# Substitutions in a nanobody against a Streptomyces epimerase/dehydratase

The target is an NAD-dependent epimerase/dehydratase family protein from Streptomyces.

Target sequence: MLAGAPLVDVDETAPLRPDSAAAYSATKAVAEKIVLDANAPGFATVSIRPRFVWGPGSFLVEGLAADAKAGQFAWIDGGRHTTDVTFVENAVEGLVLGWQRGRPGQAYFVTDRHRVTLRDFLETQFEIYGVDAAIPDMDAETTAGEVPVPARWFLGQECTLRTDKAALELGYEPVVEYAAGLDAVRNSVAADRT

Starting nanobody, numbered sequentially along the chain: QVQLVESGGGLVQAGGSLRLSCAASGSSIGRYRVGWYRQAPGKQRDFLAVISILFFTKYADSVKGRFTISRDNAKNTAYLQMNSLKVEDTAVYYCAAESRASLEYDYWGQGTQVTVSS

In silico complex, binder last:
């Protein structure tokens, strides 16, 4: 995962930040560096980099919904920032193609190629999970000391990724459209409640 | 399923400080809201603090300004820094990994004793 300043149409050359203060993002950057550094004669490694994996059973989305139900969630600057998301089956497609066709030592971004504002995405998810609590809006500039770094990065910054490397080198195309992914989540939540 | 083990309790003089740890295993603590609670003998379990997945915090009024909850997901551990301890802070302290939006049960540690002497 990439951290720090807003990420607008970044490609795989964007620097990793293993020493970032945001433990979530730093942990992922360190994990990827270990995988790529292990690439050597006799050990071919490929990194597939999905963004915001979602779908039935997503612990991140379910955890955020729980936070919202508990009154521990807020929009940062209205949540209007654009983000890429990756439905779990599209992430799996990327992993399979990376295994089959990936160049050793390379990393590839994969997404749904369906950009949304973070707020539109999460409000839809929250509705599916039955969140009806009012969610406050925090101004990042006036509340900077009160907004945790992971929240500022995840909720308050654009994160959009180019997937043309995966398209050209792996033949990657999303295999599940956004609306179909939402239906899968709806069906999963309905089944759990019965 | 996550298992939680608290540590760092003990005897401390009033006005002193302790740092409690909540070490998780079996699952990533980063998946959960993490809370700290305490229970004195014969009393109900009291909420103290909670930290969200995105590090937002909330505190009970009785500990606000004295206690600080934090988490280190890389170490799979959450913490409660307790300063300016009072005799009435004497209790068994529990951490909990609180359930997702679905109908899952909360996970609790076994507890650690904190005793504040005057």
């Amino acid at each position: 995962m990439l951290a720090g300043a807003p990420l607008v149409d970044v490609d795989e050359t964007a620097p990793l930040r293993p020493d970032s203060a945001a433990a979530y993002s730093a942990t992922k950057a360190v994990a990827e560096k270990i995988v790529l550094d292990a690439n050597a004669p006799g050990f071919a490694t490929v990194s597939i980099r999905p963004r915001f994996v979602w779908g039935p059973g997503s612990f991140l989305v379910e955890g955020l919904a729980a936070d919202a139900k508990a009154g521990q969630f807020a929009w940062i600057d209205g949540g209007r920032h654009t983000t890429d998301v990756t439905f779990v089956e599209n992430a799996v497609e990327g992993l399979v193609l990376g295994w089959q066709r990936g160049r050793p030592g390379q990393a590839y971004f994969v997404t749904d190629r369906h950009r949304v504002t973070l707020r539109d995405f999460l409000e839809t998810q929250f509705e599916i999970y039955g969140v009806d609590a009012a969610i406050p809006d925090m101004d990042a500039e006036t509340t900077a000391g009160e907004v945790p770094v992971p929240a500022r990065w995840f909720l308050g910054q654009e994160c959009t990724l180019r997937t043309d490397k995966a398209a050209l080198e792996l033949g990657y195309e999303p295999v599940v459209e956004y609306a179909a992914g939402l239906d899968a989540v709806r069906n999963s939540v309905a089944a759990d409640r019965t | 399923q996550v298992q939680l083990v608290e540590s760092g309790g003990g005897l401390v003089q009033a006005g002193g400080s302790l740092r409690l740890s909540c070490a998780a295993s079996g699952s990533s603590i980063g998946r959960y809201r993490v809370g700290w609670y305490r229970q004195a003998p014969g009393k109900q379990r009291d909420f103290l603090a909670v930290i969200s997945i995105l590090f937002f915090t909330k505190y009970a009024d009785s500990v606000k300004g004295r206690f600080t909850i934090s988490r280190d997901n890389a170490k799979n551990t959450a913490y409660l820094q307790m300063n300016s301890l009072k005799v009435e802070d004497t209790a068994v302290y529990y951490c909990a990994a609180e359930s997702r939006a679905s109908l899952e049960y909360d996970y609790w540690g076994q507890g650690t004793q904190v005793t504040v002497s005057s």

The structures here are computed rather than measured, so every effect on binding is a prediction.

1. Is the nanobody expected to keep, gain or lose binding with V50Q+L54W? Result: Likely to lose binding. In CDR2, Val50 only grazes the target's Gln72, and Gln50 finds no steady partner. Leu54 rests on the target's Leu64, Ala151, Phe154 and Leu155; Trp54 trades Ala151 for Leu60, including a hydrogen bond to its backbone. Despite some gains nearby, the binder's Arg33 loses its packing on Ala66 and Asp67 and its hydrogen bond to Gln72. The larger ring may shift the binder, though either substitution could be responsible.

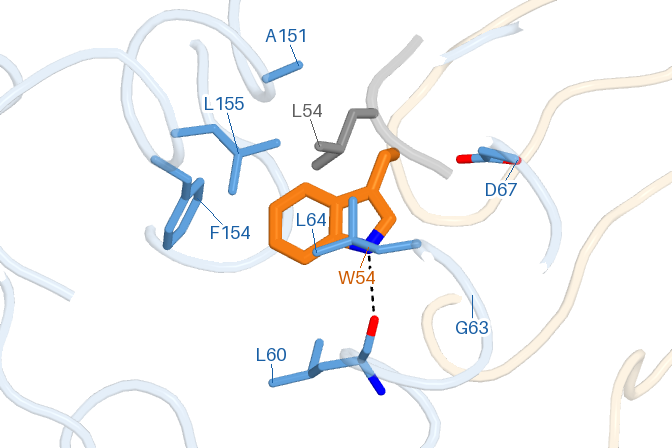
L54W beside the target's Leu60, Leu64, Phe154 and Leu155, with the old side chain gray, the new one orange and target residues blue. Only one of the repeated predictions is pictured each time, with dashes for its possible hydrogen bonds; the text goes by what most predictions agree on, which may be fewer bonds.

2. Which predicted label fits G30S: beneficial, detrimental or neutral? Result: Neutral. Neither glycine nor serine makes steady contact with the target from this CDR1 position, which probably explains the indifference. The starting nanobody remains the best design so far.

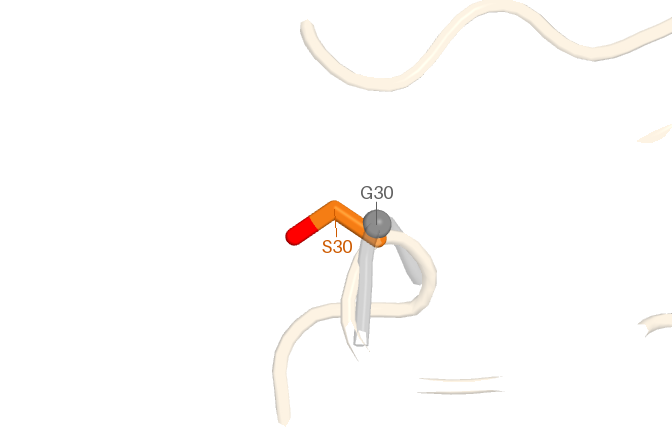
G30S, with no target residue close enough to draw.

3. What would you expect from V50Y? Result: Expect weaker binding, likely. Tyr50 packs against and hydrogen-bonds to the target's Gln72, which valine hardly reaches. But the binder's Ser52 loses its contact with Gln72, and the backbone hydrogen bonds from Ile53 to Asp67 and from Phe56 to Gln72 disappear. The bulky ring seems to win its own contact at the expense of the rest of CDR2.

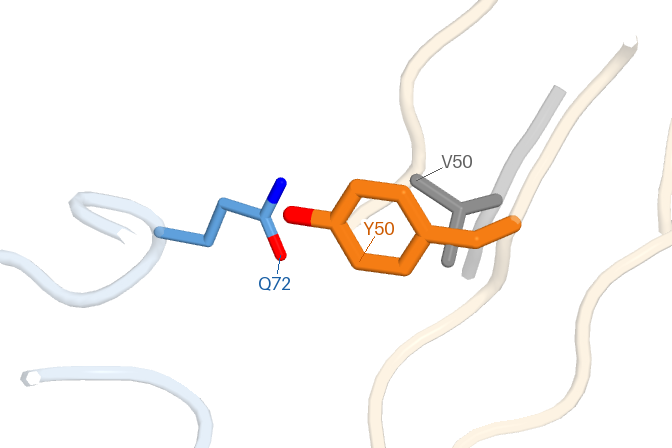
V50Y next to the target's Gln72.

4. Is the F55I candidate expected to keep, gain or lose binding? Result: Likely to lose a great deal. Phe55 in CDR2 lies against the target's Pro148 and Pro150, while the Ile55 candidate has no reliable modelled placement. Both side chains are hydrophobic, so that property alone is not enough. Isoleucine branches right beside the backbone, which may suit the loop's shape poorly.

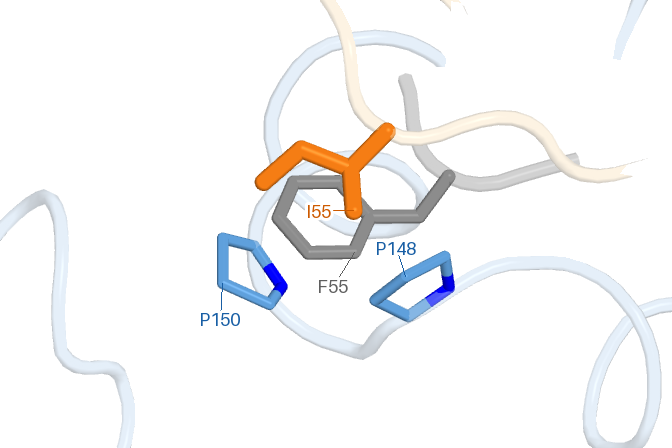
F55I beside the target's Pro148 and Pro150.

5. Is V50I+L54E predicted to be beneficial, detrimental or neutral? Result: Strongly detrimental. No convincing complex emerges. Ile50 is a modest enlargement near the target's Gln72, whereas Glu54 brings a charge to the patch formed by the target's Leu64, Ala151, Phe154 and Leu155. Burying a carboxylate there is the likelier problem, although the pair is not separated.

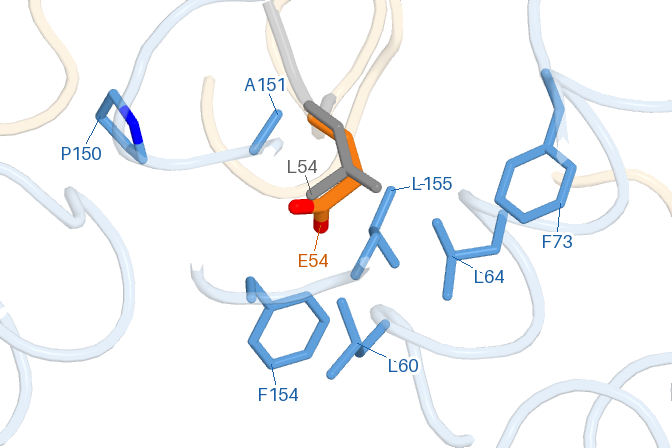
L54E among the target's Leu64, Ala151, Phe154 and Leu155.

6. What would you expect if the binder carried R33K+R100F? Result: Expect much weaker binding, likely. Arg33 in CDR1 forms a salt bridge with the target's Asp67 and a hydrogen bond with Gln72, and Arg100 in CDR3 pairs with Glu62. The candidate cannot be placed with confidence. Lysine keeps the charge but lacks arginine's broad hydrogen-bonding group, and phenylalanine puts a nonpolar ring by an acid; either could matter.

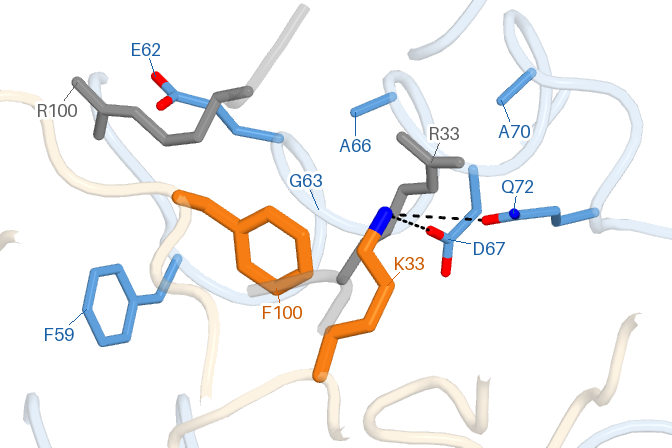
R33K+R100F near the target's Glu62, Ala66, Asp67 and Gln72.

7. With I53L+F55D, is binding expected to hold, rise or fall? Result: Likely to rise. Leu53 keeps isoleucine's contact with the target's Gly63 and the backbone hydrogen bond to Asp67, and also reaches Leu60. Asp55 still lies against Pro148 and Pro150, so an aromatic ring is not required there. The binder's Leu54 adds Pro150, and its Phe56 and Lys58 settle against Gln72. CDR2 appears to sit more snugly, though neither substitution can claim the credit alone. Both are carried forward in the best design so far.

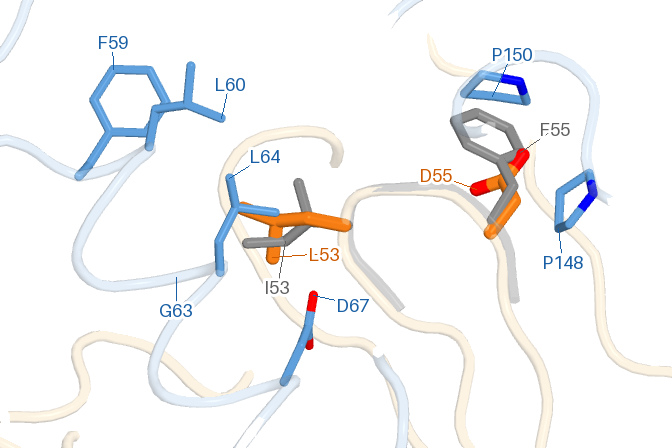
I53L+F55D with the target's Leu60, Gly63, Asp67, Pro148 and Pro150.

8. Which predicted label suits T57A: beneficial, detrimental or neutral? Result: Beneficial. Threonine and alanine both only brush the target's Gln72 from this CDR2 position, so the contacts do not explain the gain. Ala57 joins the best design so far.

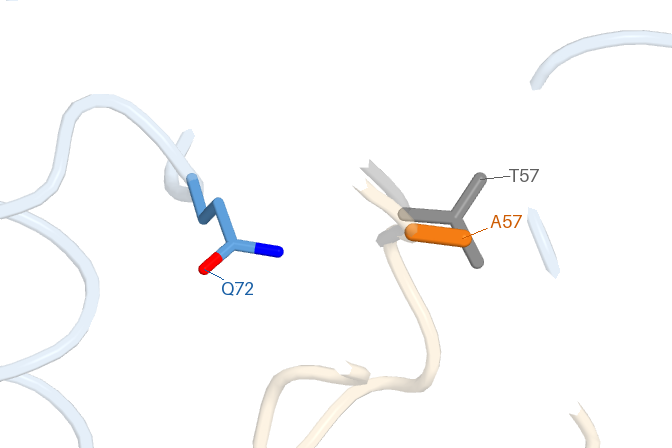
T57A near the target's Gln72.

9. What should we expect from S52D? Result: Expect far weaker binding, probably. In the best design so far, Ser52 of CDR2 nestles against the target's Asp67 and Gln72. With aspartate, the modelled complex becomes unreliable. A larger, negative side chain right beside Asp67 plausibly brings both crowding and charge repulsion.

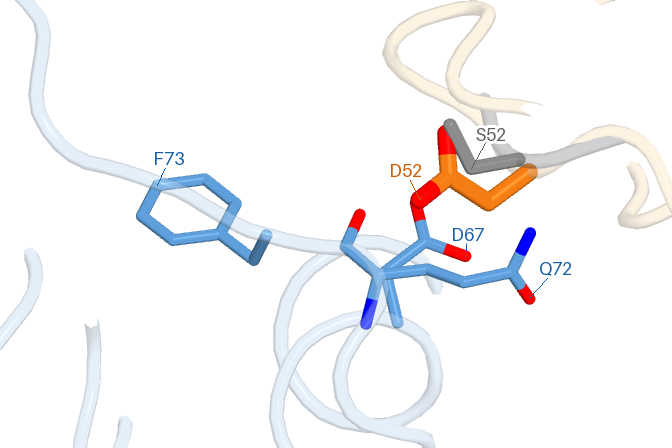
S52D laid onto the earlier design's pose, beside the target's Asp67, Gln72 and Phe73.

10. Is the F56R candidate expected to keep, gain or lose binding? Result: Likely to lose much of it. Phe56 in CDR2 rests on the target's Met138, Pro148 and Ala151. Arg56 keeps the backbone hydrogen bond to Gln72 but swaps that packing for a salt bridge with Glu146. The binder also loses Val50's backbone hydrogen bond to Gln72, Ser52's contact with Asp67 and Asp55's with Pro150. An ion pair seems a poor replacement for a ring on this nonpolar surface.

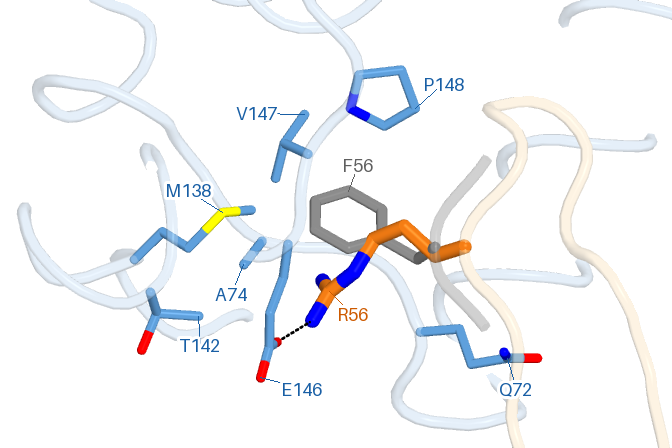
F56R with the target's Gln72, Met138, Glu146 and Pro148.

11. Is D55P predicted to be beneficial, detrimental or neutral? Result: Strongly detrimental. Asp55 sits against the target's Pro148 and Pro150, but proline leaves the binder without a dependable pose. Proline restricts the backbone and removes its amide hydrogen. Since phenylalanine and aspartate are accommodated here while isoleucine and proline fare badly, loop geometry may matter more than polarity.

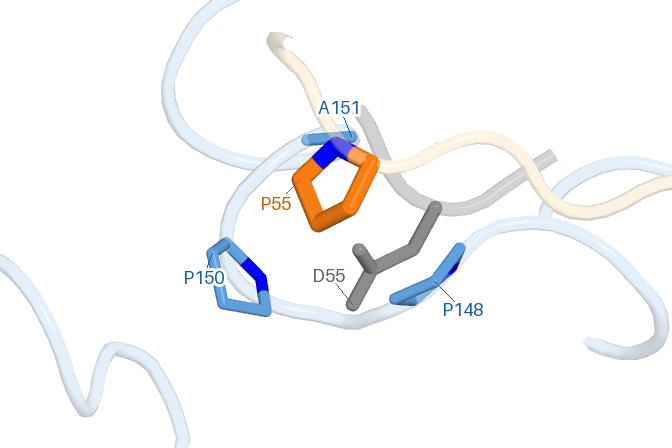
D55P beside the target's Pro148, Pro150 and Ala151.

12. What would you expect on applying I51P+L53V? Result: Expect much weaker binding, likely. Ile51 scarcely meets the target's Gln72, while Leu53 lies along Leu60, Gly63 and Leu64 and hydrogen-bonds through its backbone to Asp67. No trustworthy arrangement is found for the candidate. Proline may distort the strand entering the CDR2 loop, and valine may be too short to reach the target's leucines; their effects cannot be told apart.

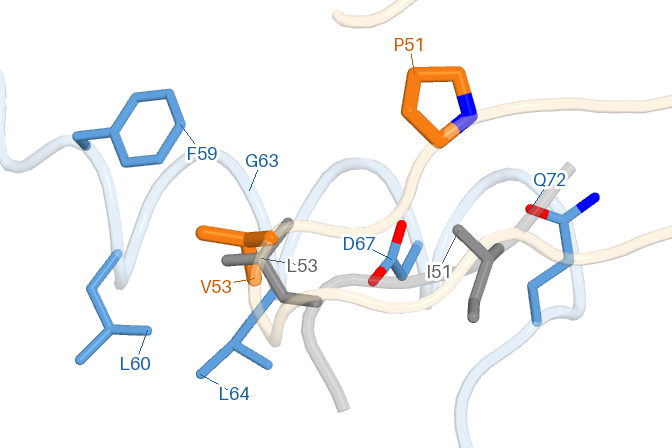
I51P+L53V near the target's Leu60, Gly63, Leu64, Asp67 and Gln72.

13. Is binding expected to hold, rise or fall with F56W? Result: Likely to rise. Trp56 preserves the backbone hydrogen bond to the target's Gln72 and the packing on Pro148 and Ala151. It gives up Met138 but reaches Phe73, Ala74 and Leu155. The broader ring probably covers this nonpolar surface more fully, which fits arginine's poor showing here. Trp56 is carried forward.

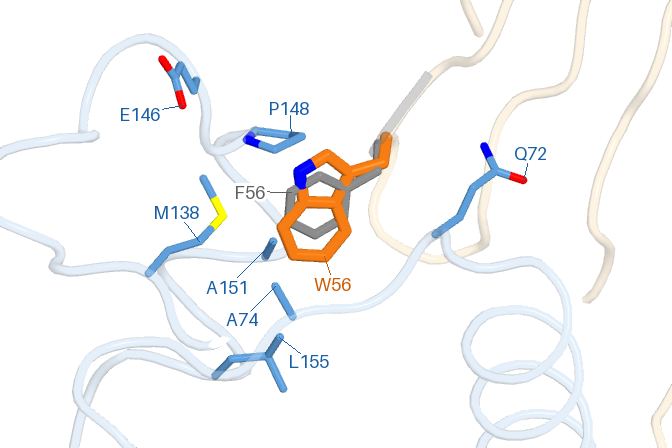
F56W among the target's Gln72, Ala74, Pro148, Ala151 and Leu155.

14. Which predicted label fits D55P+S102D: beneficial, detrimental or neutral? Result: Strongly detrimental. Pro55 loses the target's Pro150 and only skims Pro148. In CDR3, position 102 exchanges serine's contact with the target's Tyr129 for a salt bridge to Arg193. The binder's Trp56 and Leu103 pick up contacts, but Val50 loses its backbone hydrogen bond to Gln72, and Ser52 leaves Asp67 and Gln72. Given candidate 11, proline is the likelier cause, and the effect of Asp102 alone is unknown.

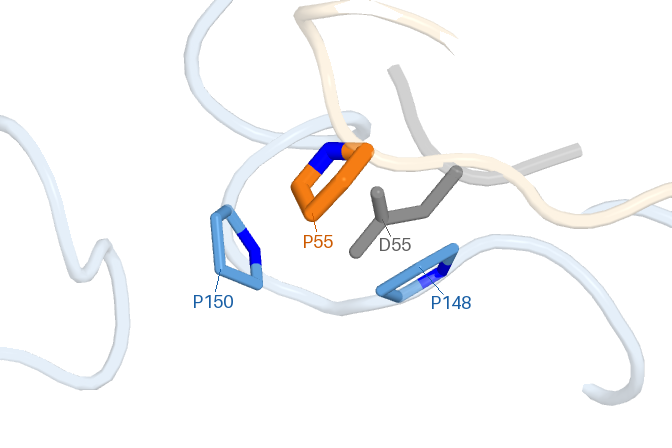
D55P next to the target's Pro148 and Pro150.

15. What would you expect from R100G+S102N? Result: Expect stronger binding, probably. Gly100 gives up arginine's salt bridge with the target's Glu62 and only lightly touches that helix. Asn102 loses serine's contact with Tyr129 and has no steady partner. Meanwhile, the binder's Leu103 comes to rest on the target's Ala66 and Lys69. CDR3 may be freer to settle against the helix, but the contacts explain the gain only partly, and neither substitution is tested alone. Both enter the best design so far.

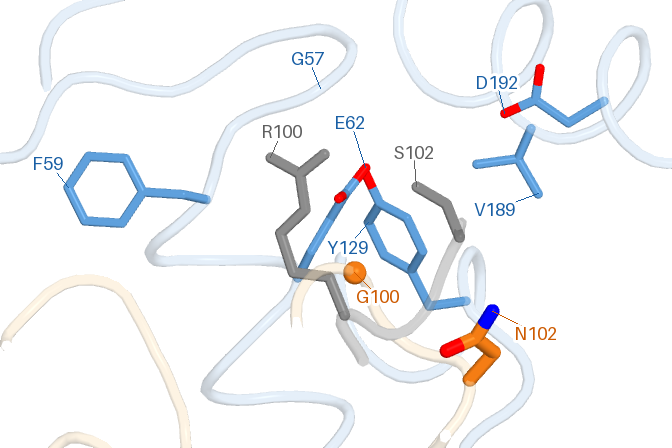
R100G+S102N with the target's Phe59, Glu62 and Tyr129.

16. Is the S52K+W56D candidate expected to keep, gain or lose binding? Result: Likely to lose a great deal. The binder moves to a different pose, with Lys52 forming a salt bridge to the target's Asp192 and Asp56 another to Arg193. Gone are Ser52's fit against Asp67 and Gln72 and Trp56's hold on Gln72, Pro148 and Ala151. The new ion pairs probably reflect displacement from a site that favors a small residue at 52 and a ring at 56.

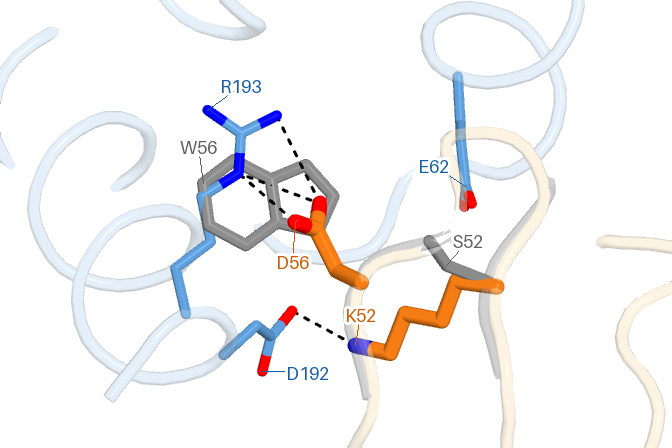
S52K+W56D by the target's Glu62, Asp192 and Arg193, with the old binder laid onto the new pose.

The best design overall is candidate 15, which carries I53L+F55D+F56W+T57A+R100G+S102N. Its modelled interface is confident, and it is predicted to bind far better than the starting nanobody.

Final sequence: QVQLVESGGGLVQAGGSLRLSCAASGSSIGRYRVGWYRQAPGKQRDFLAVISLLDWAKYADSVKGRFTISRDNAKNTAYLQMNSLKVEDTAVYYCAAESGANLEYDYWGQGTQVTVSS

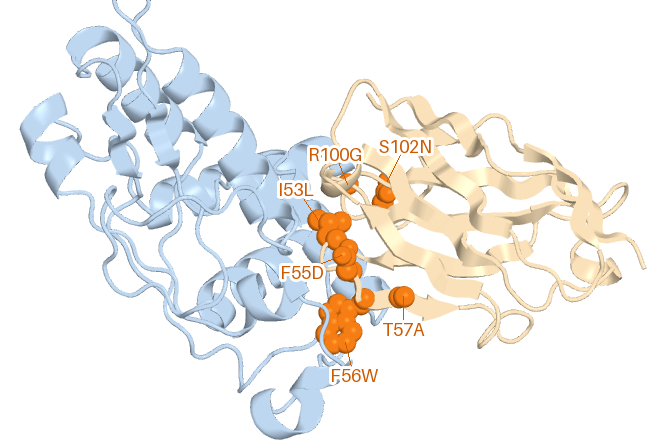
The whole final complex, with the target pale blue, the binder pale orange and the side chains that differ from the start shown as orange spheres.

For this target, the predictions favor an interface centered on the binder's CDR2, with nonpolar side chains at 53, 54 and 56. Leu53 meets the target's Leu60 and Gly63, and Leu54 covers Leu64, Pro150, Ala151, Phe154 and Leu155. Position 56 prefers a large aromatic against Pro148 and Ala151, with tryptophan the best of those tried. Between them, Asp55 rests on the target's two prolines.

The favored designs also hold the target's Asp67 and Gln72 closely. The binder's Arg33 engages both, a small Ser52 fits against them, and the backbone hydrogen-bonds to Asp67 at position 53 and to Gln72 at 50 and 56. Valine suits 50, alanine suits 57, and Lys58 packs beside Gln72. At the edges, the binder's Arg31 meets the target's Phe59, while Ala101 and Leu103 lie along the helix from Glu62 to Ala70. With Gly100 and Asn102 together, the salt bridge to Glu62 is dispensable.

The predictions argue against bulk at 50, charge at 52 or 56, and isoleucine or proline at 55. Less certainly, since they appear only in pairs, they disfavor lysine at 33, proline at 51, valine at 53, tryptophan or glutamate at 54, and phenylalanine at 100. Throughout, a new salt bridge or hydrogen bond is not predicted to pay off when it costs CDR2 its close fit.